Fitting a nanobody to an archaeal PRC-barrel domain

This site posed a problem of mixed chemistry. Its strands and loops set hydrophobic side chains beside polar groups and acids, so a binder had to cover the greasy parts while replacing the water it stripped from the rest. The target was a PRC-barrel domain-containing protein from Archaea, and the binder was a 119-residue nanobody, numbered sequentially rather than by an antibody scheme. All structures and changes in binding described here were predicted, not measured.

Target sequence: MLEEASELMGLQVYTSAGIYLGNVTNLVIDIDKKKVEGLFINETNPLLVEESKAVSVPFRWIQSIGDIIILRYFPKRVSSKKPAAKI

Starting nanobody: EVQLVESGGGLVQPGGSLRLSCAASGRTSSIRSMGWFRQAPGQEREFVALIRTSSPYTDYSDSAKGRFTISRDNAKNTVYLQMNSLKPEDTGVYFCAARLGKGKFFDYWGQGTQVTVSS

Computed backbone of the complex, before any changes:
């Protein structure tokens, strides 16, 4: 199923445990593959990501996309000292 | 504006069941989805379950899957959370929340209903 990228913007993202991570603010594009790779979240929950730093979330970590986004996986702690990282 | 009132909380033994209700009033035609969140003392509020108002779309956190069922009675503007096989870890205040049509946030919240699971 195809989805307009604008429909993803602003959606709330939760971990599988139900913990709020943040809102989608942009998409991550893999230029070499010419594909949307994941979600970009500019301001994150400081309990999940140090200093509320931005993260990118690859689509393979997503369980569902609907009225909210639920992740099937998110690391317990994400370093804030690097650019948005994939794990 | 939208008002949400939860009911149905209480004290129950492990393995027991409760059914929560959330009655919506006000401008309910603008509601796109309703959900349940819960919060234990000293912890962050967490997502439990969500249902759309105009379709059978539902979603659940891992802790709710297989034990909890969210449903809606459109005639009453009421959403239910049937909670089965309750565990002490399910203890907390359960909040109903509503997300409006073009909104990206759950902007309307009830006052919560207490669920306590203990032997």
């Amino acid at each position: 199923m195809l989805e307009e990228a604008s429909e993803l913007m602003g959606l709330q993202v939760y971990t599988s445990a139900g913990i709020y991570l943040g809102n989608v603010t942009n998409l991550v594009i893999d230029i070499d593959k010419k594909k949307v790779e994941g979600l970009f979240i500019n301001e994150t929950n400081p309990l999940l990501v140090e200093e509320s730093k931005a993260v990118s979330v690859p689509f393979r970590w997503i369980q569902s996309i609907g009225d909210i986004i639920i992740l099937r996986y998110f690391p317990k702690r994400v370093s804030s000292k690097k650019p948005a990282a994939k794990i | 504006e939208v008002q949400l009132v939860e009911s149905g909380g209480g004290l129950v033994q492990p393995g027991g069941s409760l059914r929560l209700s959330c009655a919506a009033s006000g401008r309910t035609s603008s509601i796109r989805s309703m959900g349940w969140f819960r919060q234990a003392p000293g912890q962050e509020r967490e997502f439990v379950a969500l249902i759309r108002t105009s379709s059978p779309y539902t979603d659940y956190s891992d802790s709710a899957k297989g034990r909890f069922t969210i449903s809606r009675d459109n005639a009453k503007n009421t959403v239910y959370l049937q909670m089965n096989s309750l565990k002490p870890e399910d203890t907390g205040v359960y909040f109903c929340a509503a997300r409006l049509g073009k909104g990206k946030f759950f902007d309307y919240w009830g006052q919560g209903t207490q669920v306590t699971v203990s032997s």

In the starting model, the nanobody's framework residues Phe37 and Phe47 lay against target Tyr14, with Phe47 also contacting Gly18, Ile68 and Ile70. Residues from all three CDR loops met target Asp67, and CDR3 extended to Met9, Gly10 and Asn23. Each step made one substitution in the working design, meaning the best sequence up to that point, and was compared with it.

1. The predicted effect of Thr53Leu, in CDR2, was beneficial, and the substitution was kept. Neither threonine nor leucine made a steady contact with the target, and the only other difference was that the nanobody's Arg52 stopped packing against target Asp67. The contacts did not explain the gain.

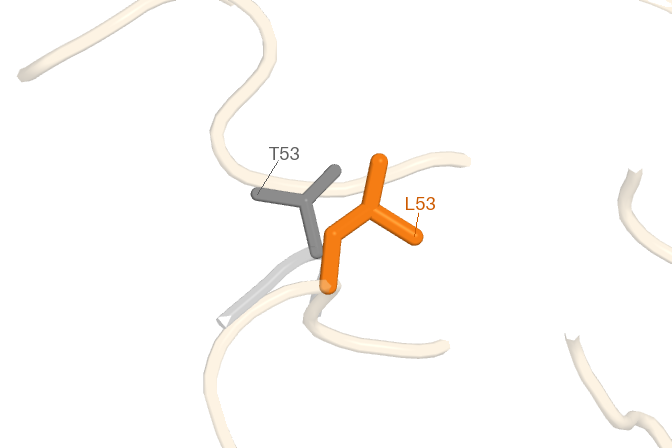
Thr53Leu, with no target residue near enough to draw; in the close-ups the old side chain is gray, the new one orange and any target residues blue. These views use one predicted model apiece and draw its polar contacts as dashes; the discussion ignores those that don't recur across predictions.

2. Our model estimated that Leu50Ile, also in CDR2, greatly diminished binding. Leucine had packed against target Asp67, whereas the isoleucine variant could not be placed on the target with confidence. Isoleucine branches closer to the backbone, but without a reliable structure the loss could not be traced to that shape. Leucine stayed in the working design.

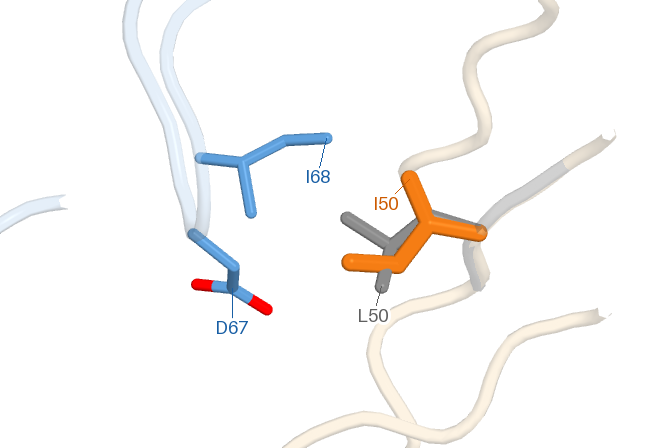
Leu50Ile laid onto the earlier design's pose, with target Asp67 and Ile68.

3. Following Phe105Thr in CDR3, the complex was predicted to be more stable. Phenylalanine had rested on target Asn23, and threonine lay against Gln12 instead. Elsewhere, the nanobody's Arg32 gained packing on target Asp67 and its Glu46 on Ile19, while Arg99 lost its packing and salt bridge with Asp67. A small polar side chain may have suited this polar patch better than a ring. Thr105 was carried forward.

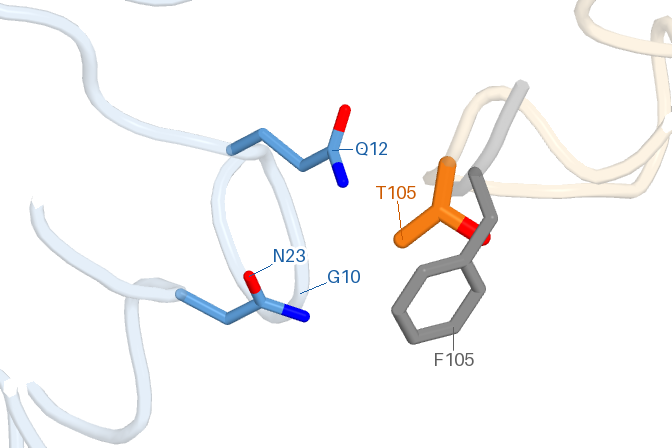
Phe105Thr, with target Gly10, Gln12 and Asn23.

4. Swapping in Arg52Gly left the nanobody a much weaker binder by prediction, and it was rejected. This CDR2 arginine had lain against target Asp67 and formed a salt bridge with it; with glycine, no reliable binding arrangement emerged. The substitution removed a counter-charge for the aspartate and probably loosened the loop as well.

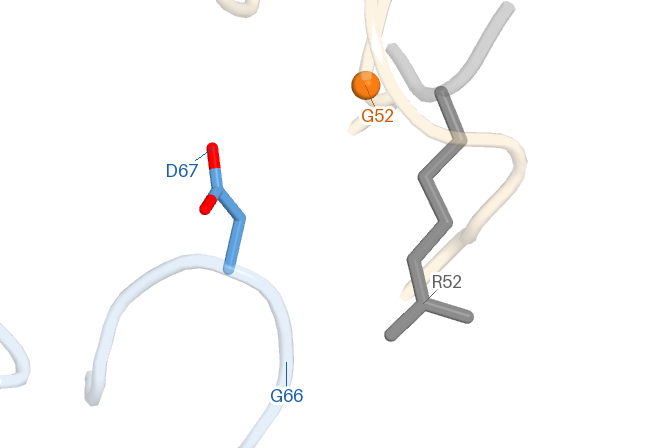
Arg52Gly, with target Gly66 and Asp67.

5. The computed verdict on Lys104Asp, in CDR3, was sharply reduced binding. In the working design's model, lysine hydrogen-bonded to the backbone of target Ser6 and Glu7, both helical residues, and packed on Glu7 and Gly10. The variant had no trustworthy pose. Backbone carbonyls favor a positively charged donor, and a short carboxylate would offer them nothing while probably repelling Glu7. Lysine was retained.

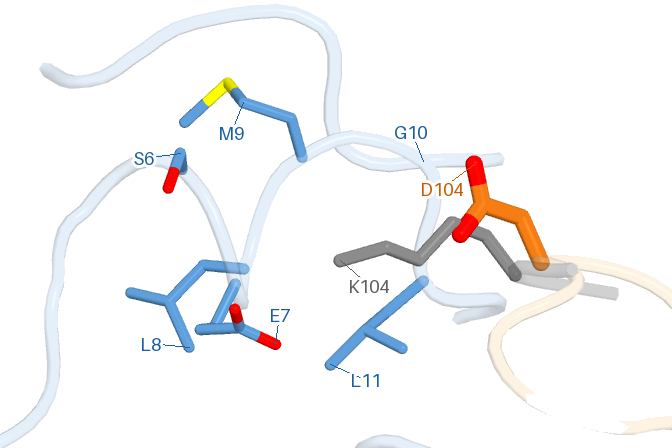
Lys104Asp, with the target stretch from Ser6 to Leu11.

6. Following Tyr57Phe in CDR2, the nanobody was expected to bind about as strongly as before. Either ring packed on target Gly66, where the absence of a side chain lets a flat group approach the backbone. The hydroxyl apparently added little in this background, and with no clear gain, tyrosine stayed.

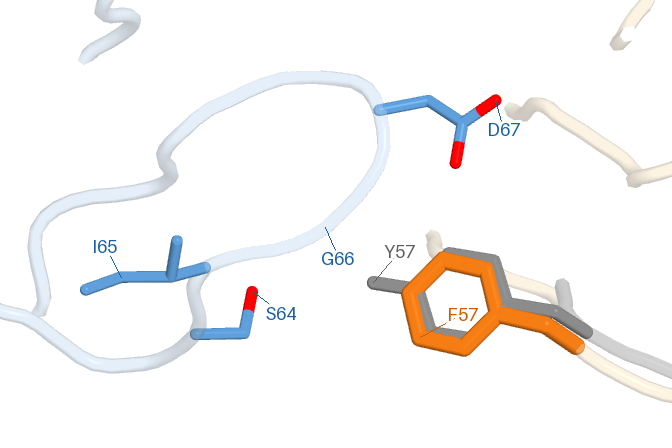
Tyr57Phe, with target Ser64, Ile65, Gly66 and Asp67.

7. The effect of Phe106Leu on predicted affinity was strongly detrimental. The CDR3 phenylalanine had packed on target Ile68, and the leucine variant found no convincing position on the target. Since leucine is also hydrophobic, the size or flat shape of the ring seemed to matter. Phe106 remained.

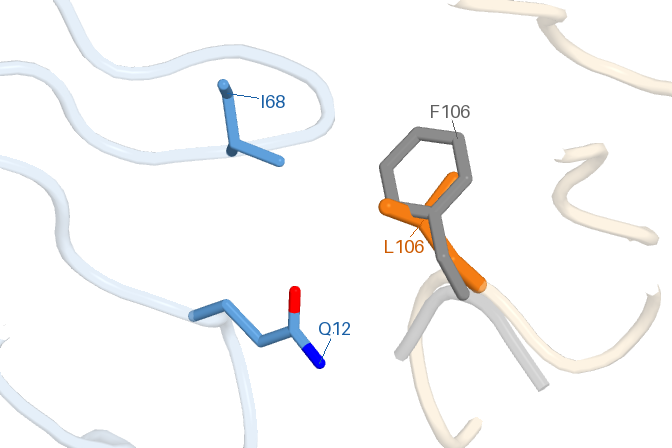
Phe106Leu, with target Gln12 and Ile68.

8. We estimated from the model that Arg99Asn, in CDR3, cut binding severely. Arginine had hydrogen-bonded to the backbone of target Asp67, whereas asparagine only grazed that residue. An amide can donate hydrogen bonds, but this one probably lacked the reach, and it brought no positive charge to an acidic loop. The substitution was discarded.

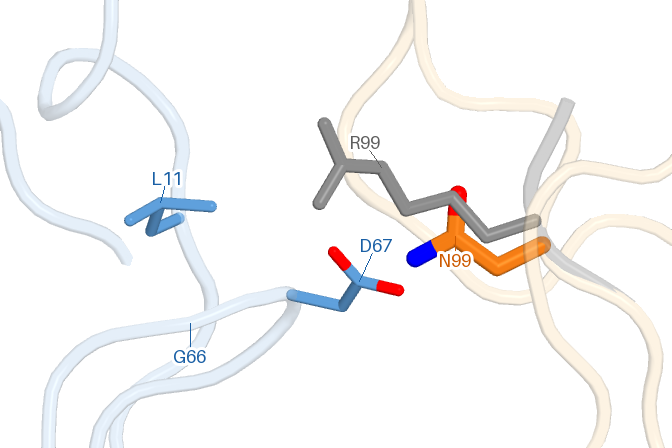
Arg99Asn, with target Leu11, Gly66 and Asp67.

9. With Ser33Ala in CDR1, the modelled complex was far less stable, so serine was kept. Alanine still packed against target Asp67 but could not make the serine's hydrogen bond to it. The side chains differ only by a hydroxyl, which suggested that covering the aspartate without giving it a polar partner was costly.

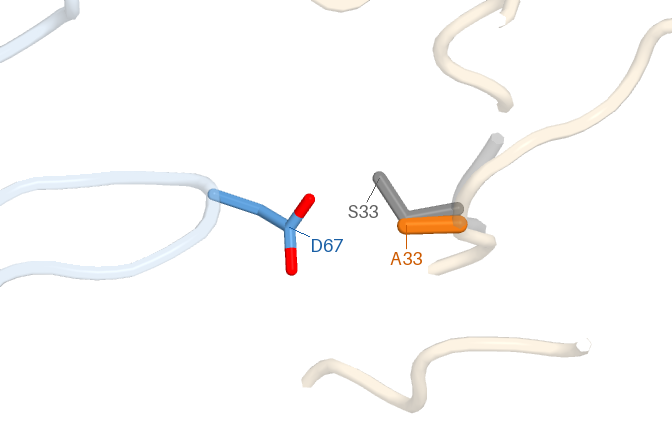
Ser33Ala, with target Asp67.

10. Swapping in Leu50Ile, now alongside Thr105, made the nanobody a much stronger predicted binder, and it entered the working design. Leucine had touched both target Asp67 and Ile68, while isoleucine packed on Ile68 alone. The nanobody's Tyr57 gained packing on Asp67 and a hydrogen bond to its backbone, and Arg99 recovered its salt bridge. Withdrawing a hydrocarbon from the aspartate may have made room for better partners. Yet the same substitution had fared badly in step 2, when residue 105 was phenylalanine. Either the two positions were coupled or the earlier failure to find a pose overstated the harm.

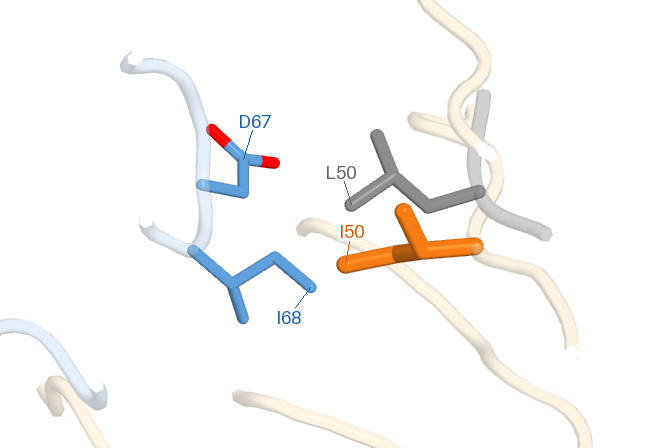
Leu50Ile, with target Asp67 and Ile68.

11. The verdict on Phe106Ser was a large drop in predicted binding, and it was set aside. Serine made no lasting target contact in place of the ring's packing on Ile68. The nanobody's Arg99 and Asp107 gained hydrogen bonds to target Gln12, but Arg99 lost its salt bridge to Asp67, Lys65 its bond to Gln63, and Lys104 its bond to the Met9 backbone. Taken with the leucine result, this suggested that the ring helped to seat CDR3.

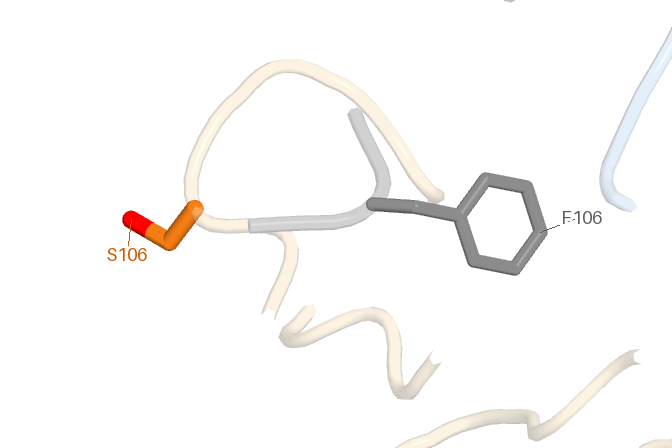
Phe106Ser, with the old binder laid onto the new pose and no target residue close enough to draw.

12. Following Asp59Trp in CDR2, the nanobody was computed to bind more weakly. Aspartate had hydrogen-bonded to target Ser64 and packed on Ile70. Tryptophan kept the Ile70 contact and spread over Gly66 and Asp67, but the Ser64 bond disappeared, as did the contacts of the nanobody's Tyr57 with Gly66 and Asp67. The indole seemed to displace a useful neighbor, and aspartate was retained.

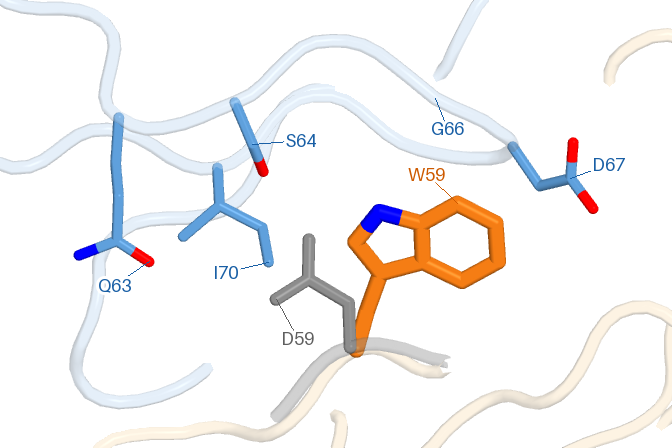
Asp59Trp, with target Gln63, Ser64, Gly66, Asp67 and Ile70.

13. The expected effect of Arg32Ser, in CDR1, was highly detrimental. Arginine had packed on target Asp67 and paired with its charge, whereas serine held no steady contact. The nanobody also lost the hydrogen bonds from Tyr57 to the Asp67 backbone and from Lys104 to the Met9 backbone. Evidently the other arginines could not cover for this one, and it stayed.

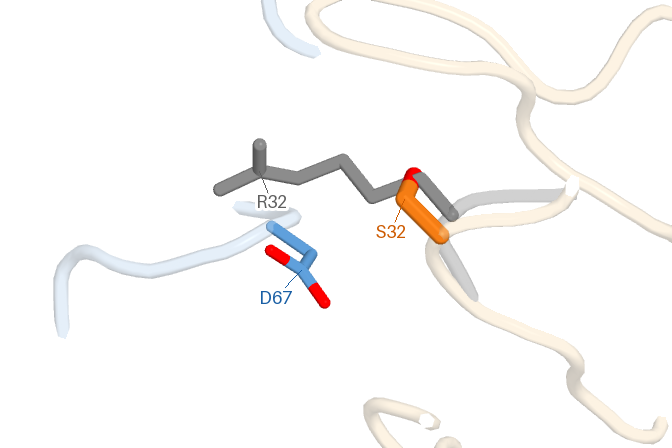
Arg32Ser, with target Asp67.

14. Our model estimated that Lys104Tyr greatly weakened binding. By now lysine hydrogen-bonded to the backbone of target Glu7 and Met9 and packed on Gly10 and Leu11. Tyrosine gave up these contacts for a backbone hydrogen bond with target Tyr14, and the nanobody's Thr105 left Gln12. A rigid, neutral ring apparently could not stand in for a flexible cation, and the variant was dropped.

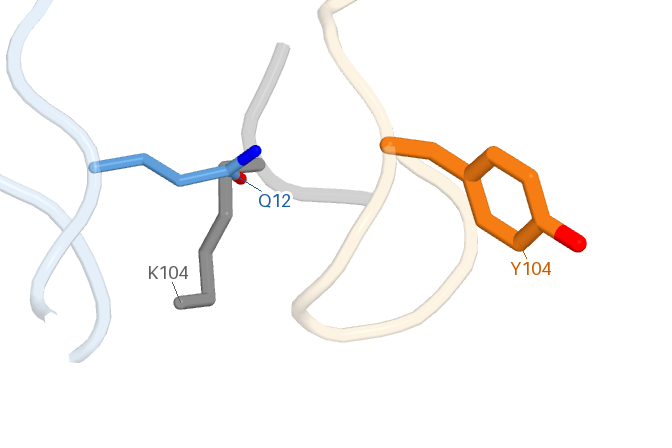
Lys104Tyr, with the old binder laid onto the new pose and target Gln12 drawn.

15. Following Tyr57Ala, the predicted complex was much less stable. Tyrosine had covered target Gly66 and Asp67 and hydrogen-bonded to the Asp67 backbone, but alanine made no persistent contact. The nanobody's Arg32 also lost its packing on Asp67, and Asp59 and Lys65 lost their bonds to target Ser64 and Gln63. Since phenylalanine had been tolerated earlier, the ring was probably the main loss. Tyrosine was kept.

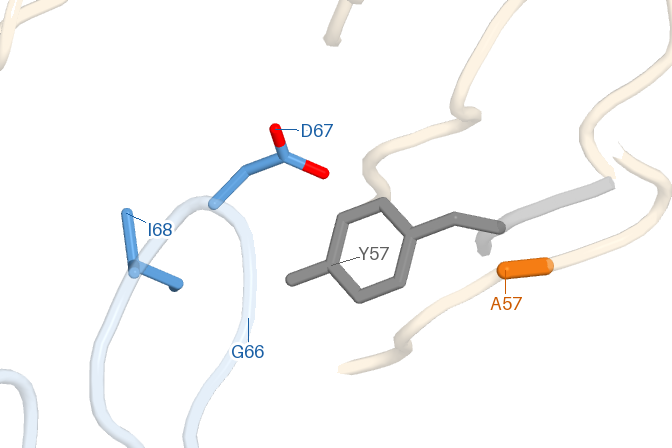
Tyr57Ala, with target Gly66, Asp67 and Ile68.

16. Swapping in Lys104Val gave a far weaker binder in the prediction, and it was not adopted. Lysine's contacts from target Glu7 to Leu11 gave way to a complex that could not be modelled with confidence. Valine is short and its side chain has no donor, so it presumably left the backbone carbonyls unpaired.

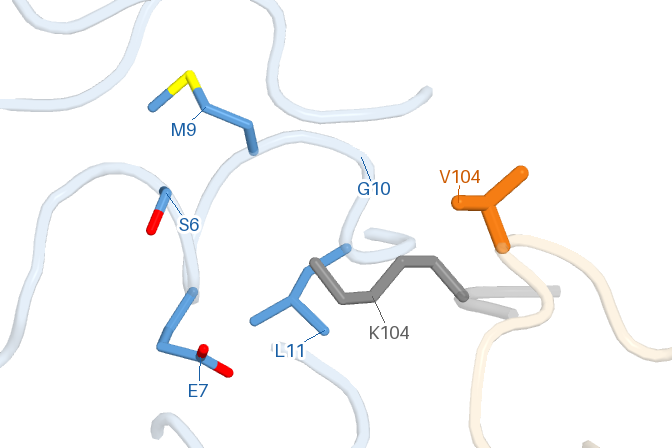
Lys104Val laid onto the earlier design's pose, with target Ser6, Glu7, Met9, Gly10 and Leu11.

17. The modelled verdict on Ile50Asn was greatly reduced binding. Asparagine traded the packing on target Ile68 for a hydrogen bond to Asp67. Meanwhile the nanobody's Arg32 stopped packing on Asp67, Phe47 left Ile70, and Tyr57 lost its bond to the Asp67 backbone. Another donor for the aspartate apparently could not repay the lost hydrophobic contact, so isoleucine remained.

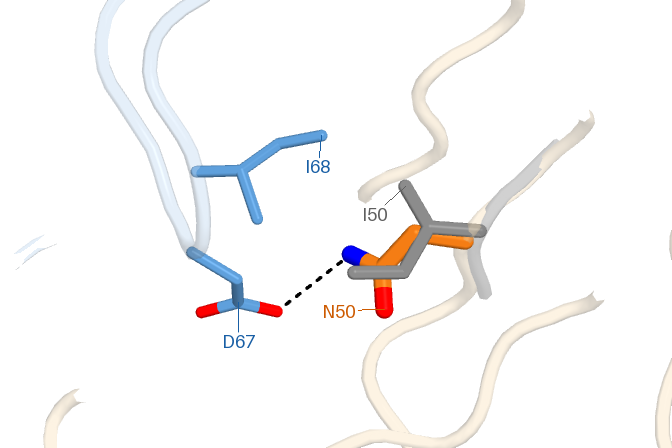
Ile50Asn, with target Asp67 and Ile68.

18. Following Lys104Arg, the nanobody was predicted to bind about equally well. Arginine preserved the hydrogen bonds to the backbone of target Glu7 and Met9 and the packing on Gly10 and Leu11, and it also reached the Ser6 backbone. A long, positively charged donor seemed to be the requirement. The added bond brought no clear benefit, and lysine stayed.

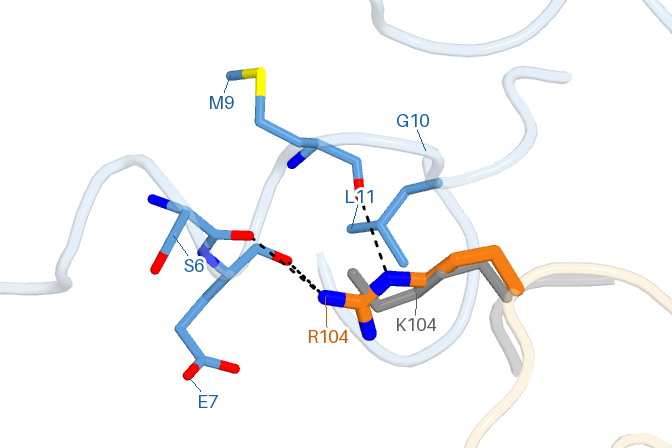
Lys104Arg, with target Ser6, Glu7, Met9, Gly10 and Leu11.

19. The computed effect of Arg99Gly on affinity was severely detrimental, and it was rejected. Glycine made no steady contact, forfeiting the arginine's salt bridge and backbone hydrogen bond with target Asp67. The nanobody's Lys102 gained a salt bridge to target Glu7, but Lys104 lost its hold on Met9, Gly10 and Leu11. As with asparagine, reach and charge were missing, and here CDR3 also appeared to shift.

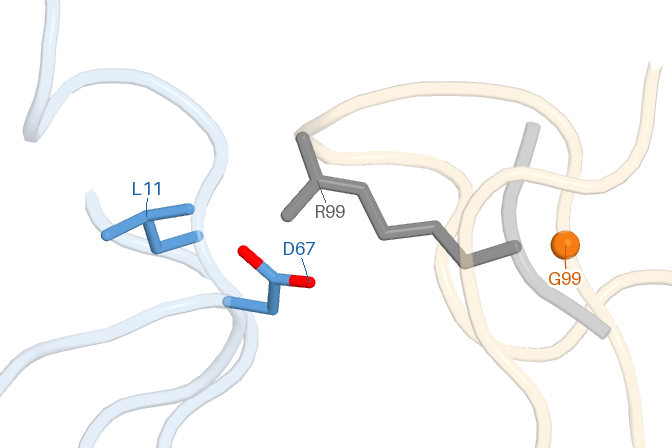
Arg99Gly, with target Leu11 and Asp67.

The best design overall was the one reached in step 10, carrying Leu50Ile/Thr53Leu/Phe105Thr. It was predicted to bind far better than the starting nanobody, and its interface was modelled with confidence.

Final nanobody: EVQLVESGGGLVQPGGSLRLSCAASGRTSSIRSMGWFRQAPGQEREFVAIIRLSSPYTDYSDSAKGRFTISRDNAKNTVYLQMNSLKPEDTGVYFCAARLGKGKTFDYWGQGTQVTVSS

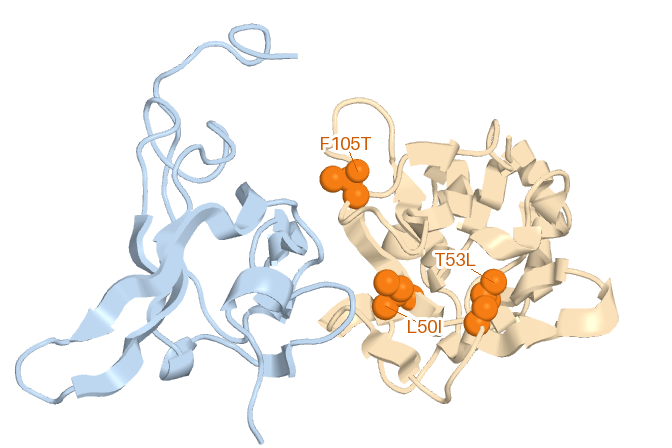
The whole final complex, with the target pale blue, the binder pale orange and the side chains that differ from the start as orange spheres.

The predictions favored, above all, a binder that surrounds target Asp67 with suitable partners: arginines at nanobody positions 32, 52 and 99, and a serine hydroxyl at 33. They also favored an aromatic ring at 57 over target Gly66, and lysine or arginine at 104 for the backbone around target Glu7 and Met9. Target Ile68 was best served by phenylalanine at 106 and isoleucine at 50, although isoleucine helped only with threonine at 105, beside target Gln12. Leucine at 53 was preferred for reasons the contacts did not reveal. The framework contacts, including those of Phe37 and Phe47 with target Tyr14, persisted but were never tested by substitution.

The changes to avoid, by these predictions, were stripping charge or the hydroxyl from Asp67's partners, shrinking the rings at 57 and 106, placing an acidic or neutral residue at 104, making 50 polar, and crowding 59 with a bulky ring. New hydrogen bonds or salt bridges did not make up for the modelled losses when they came at the expense of these contacts.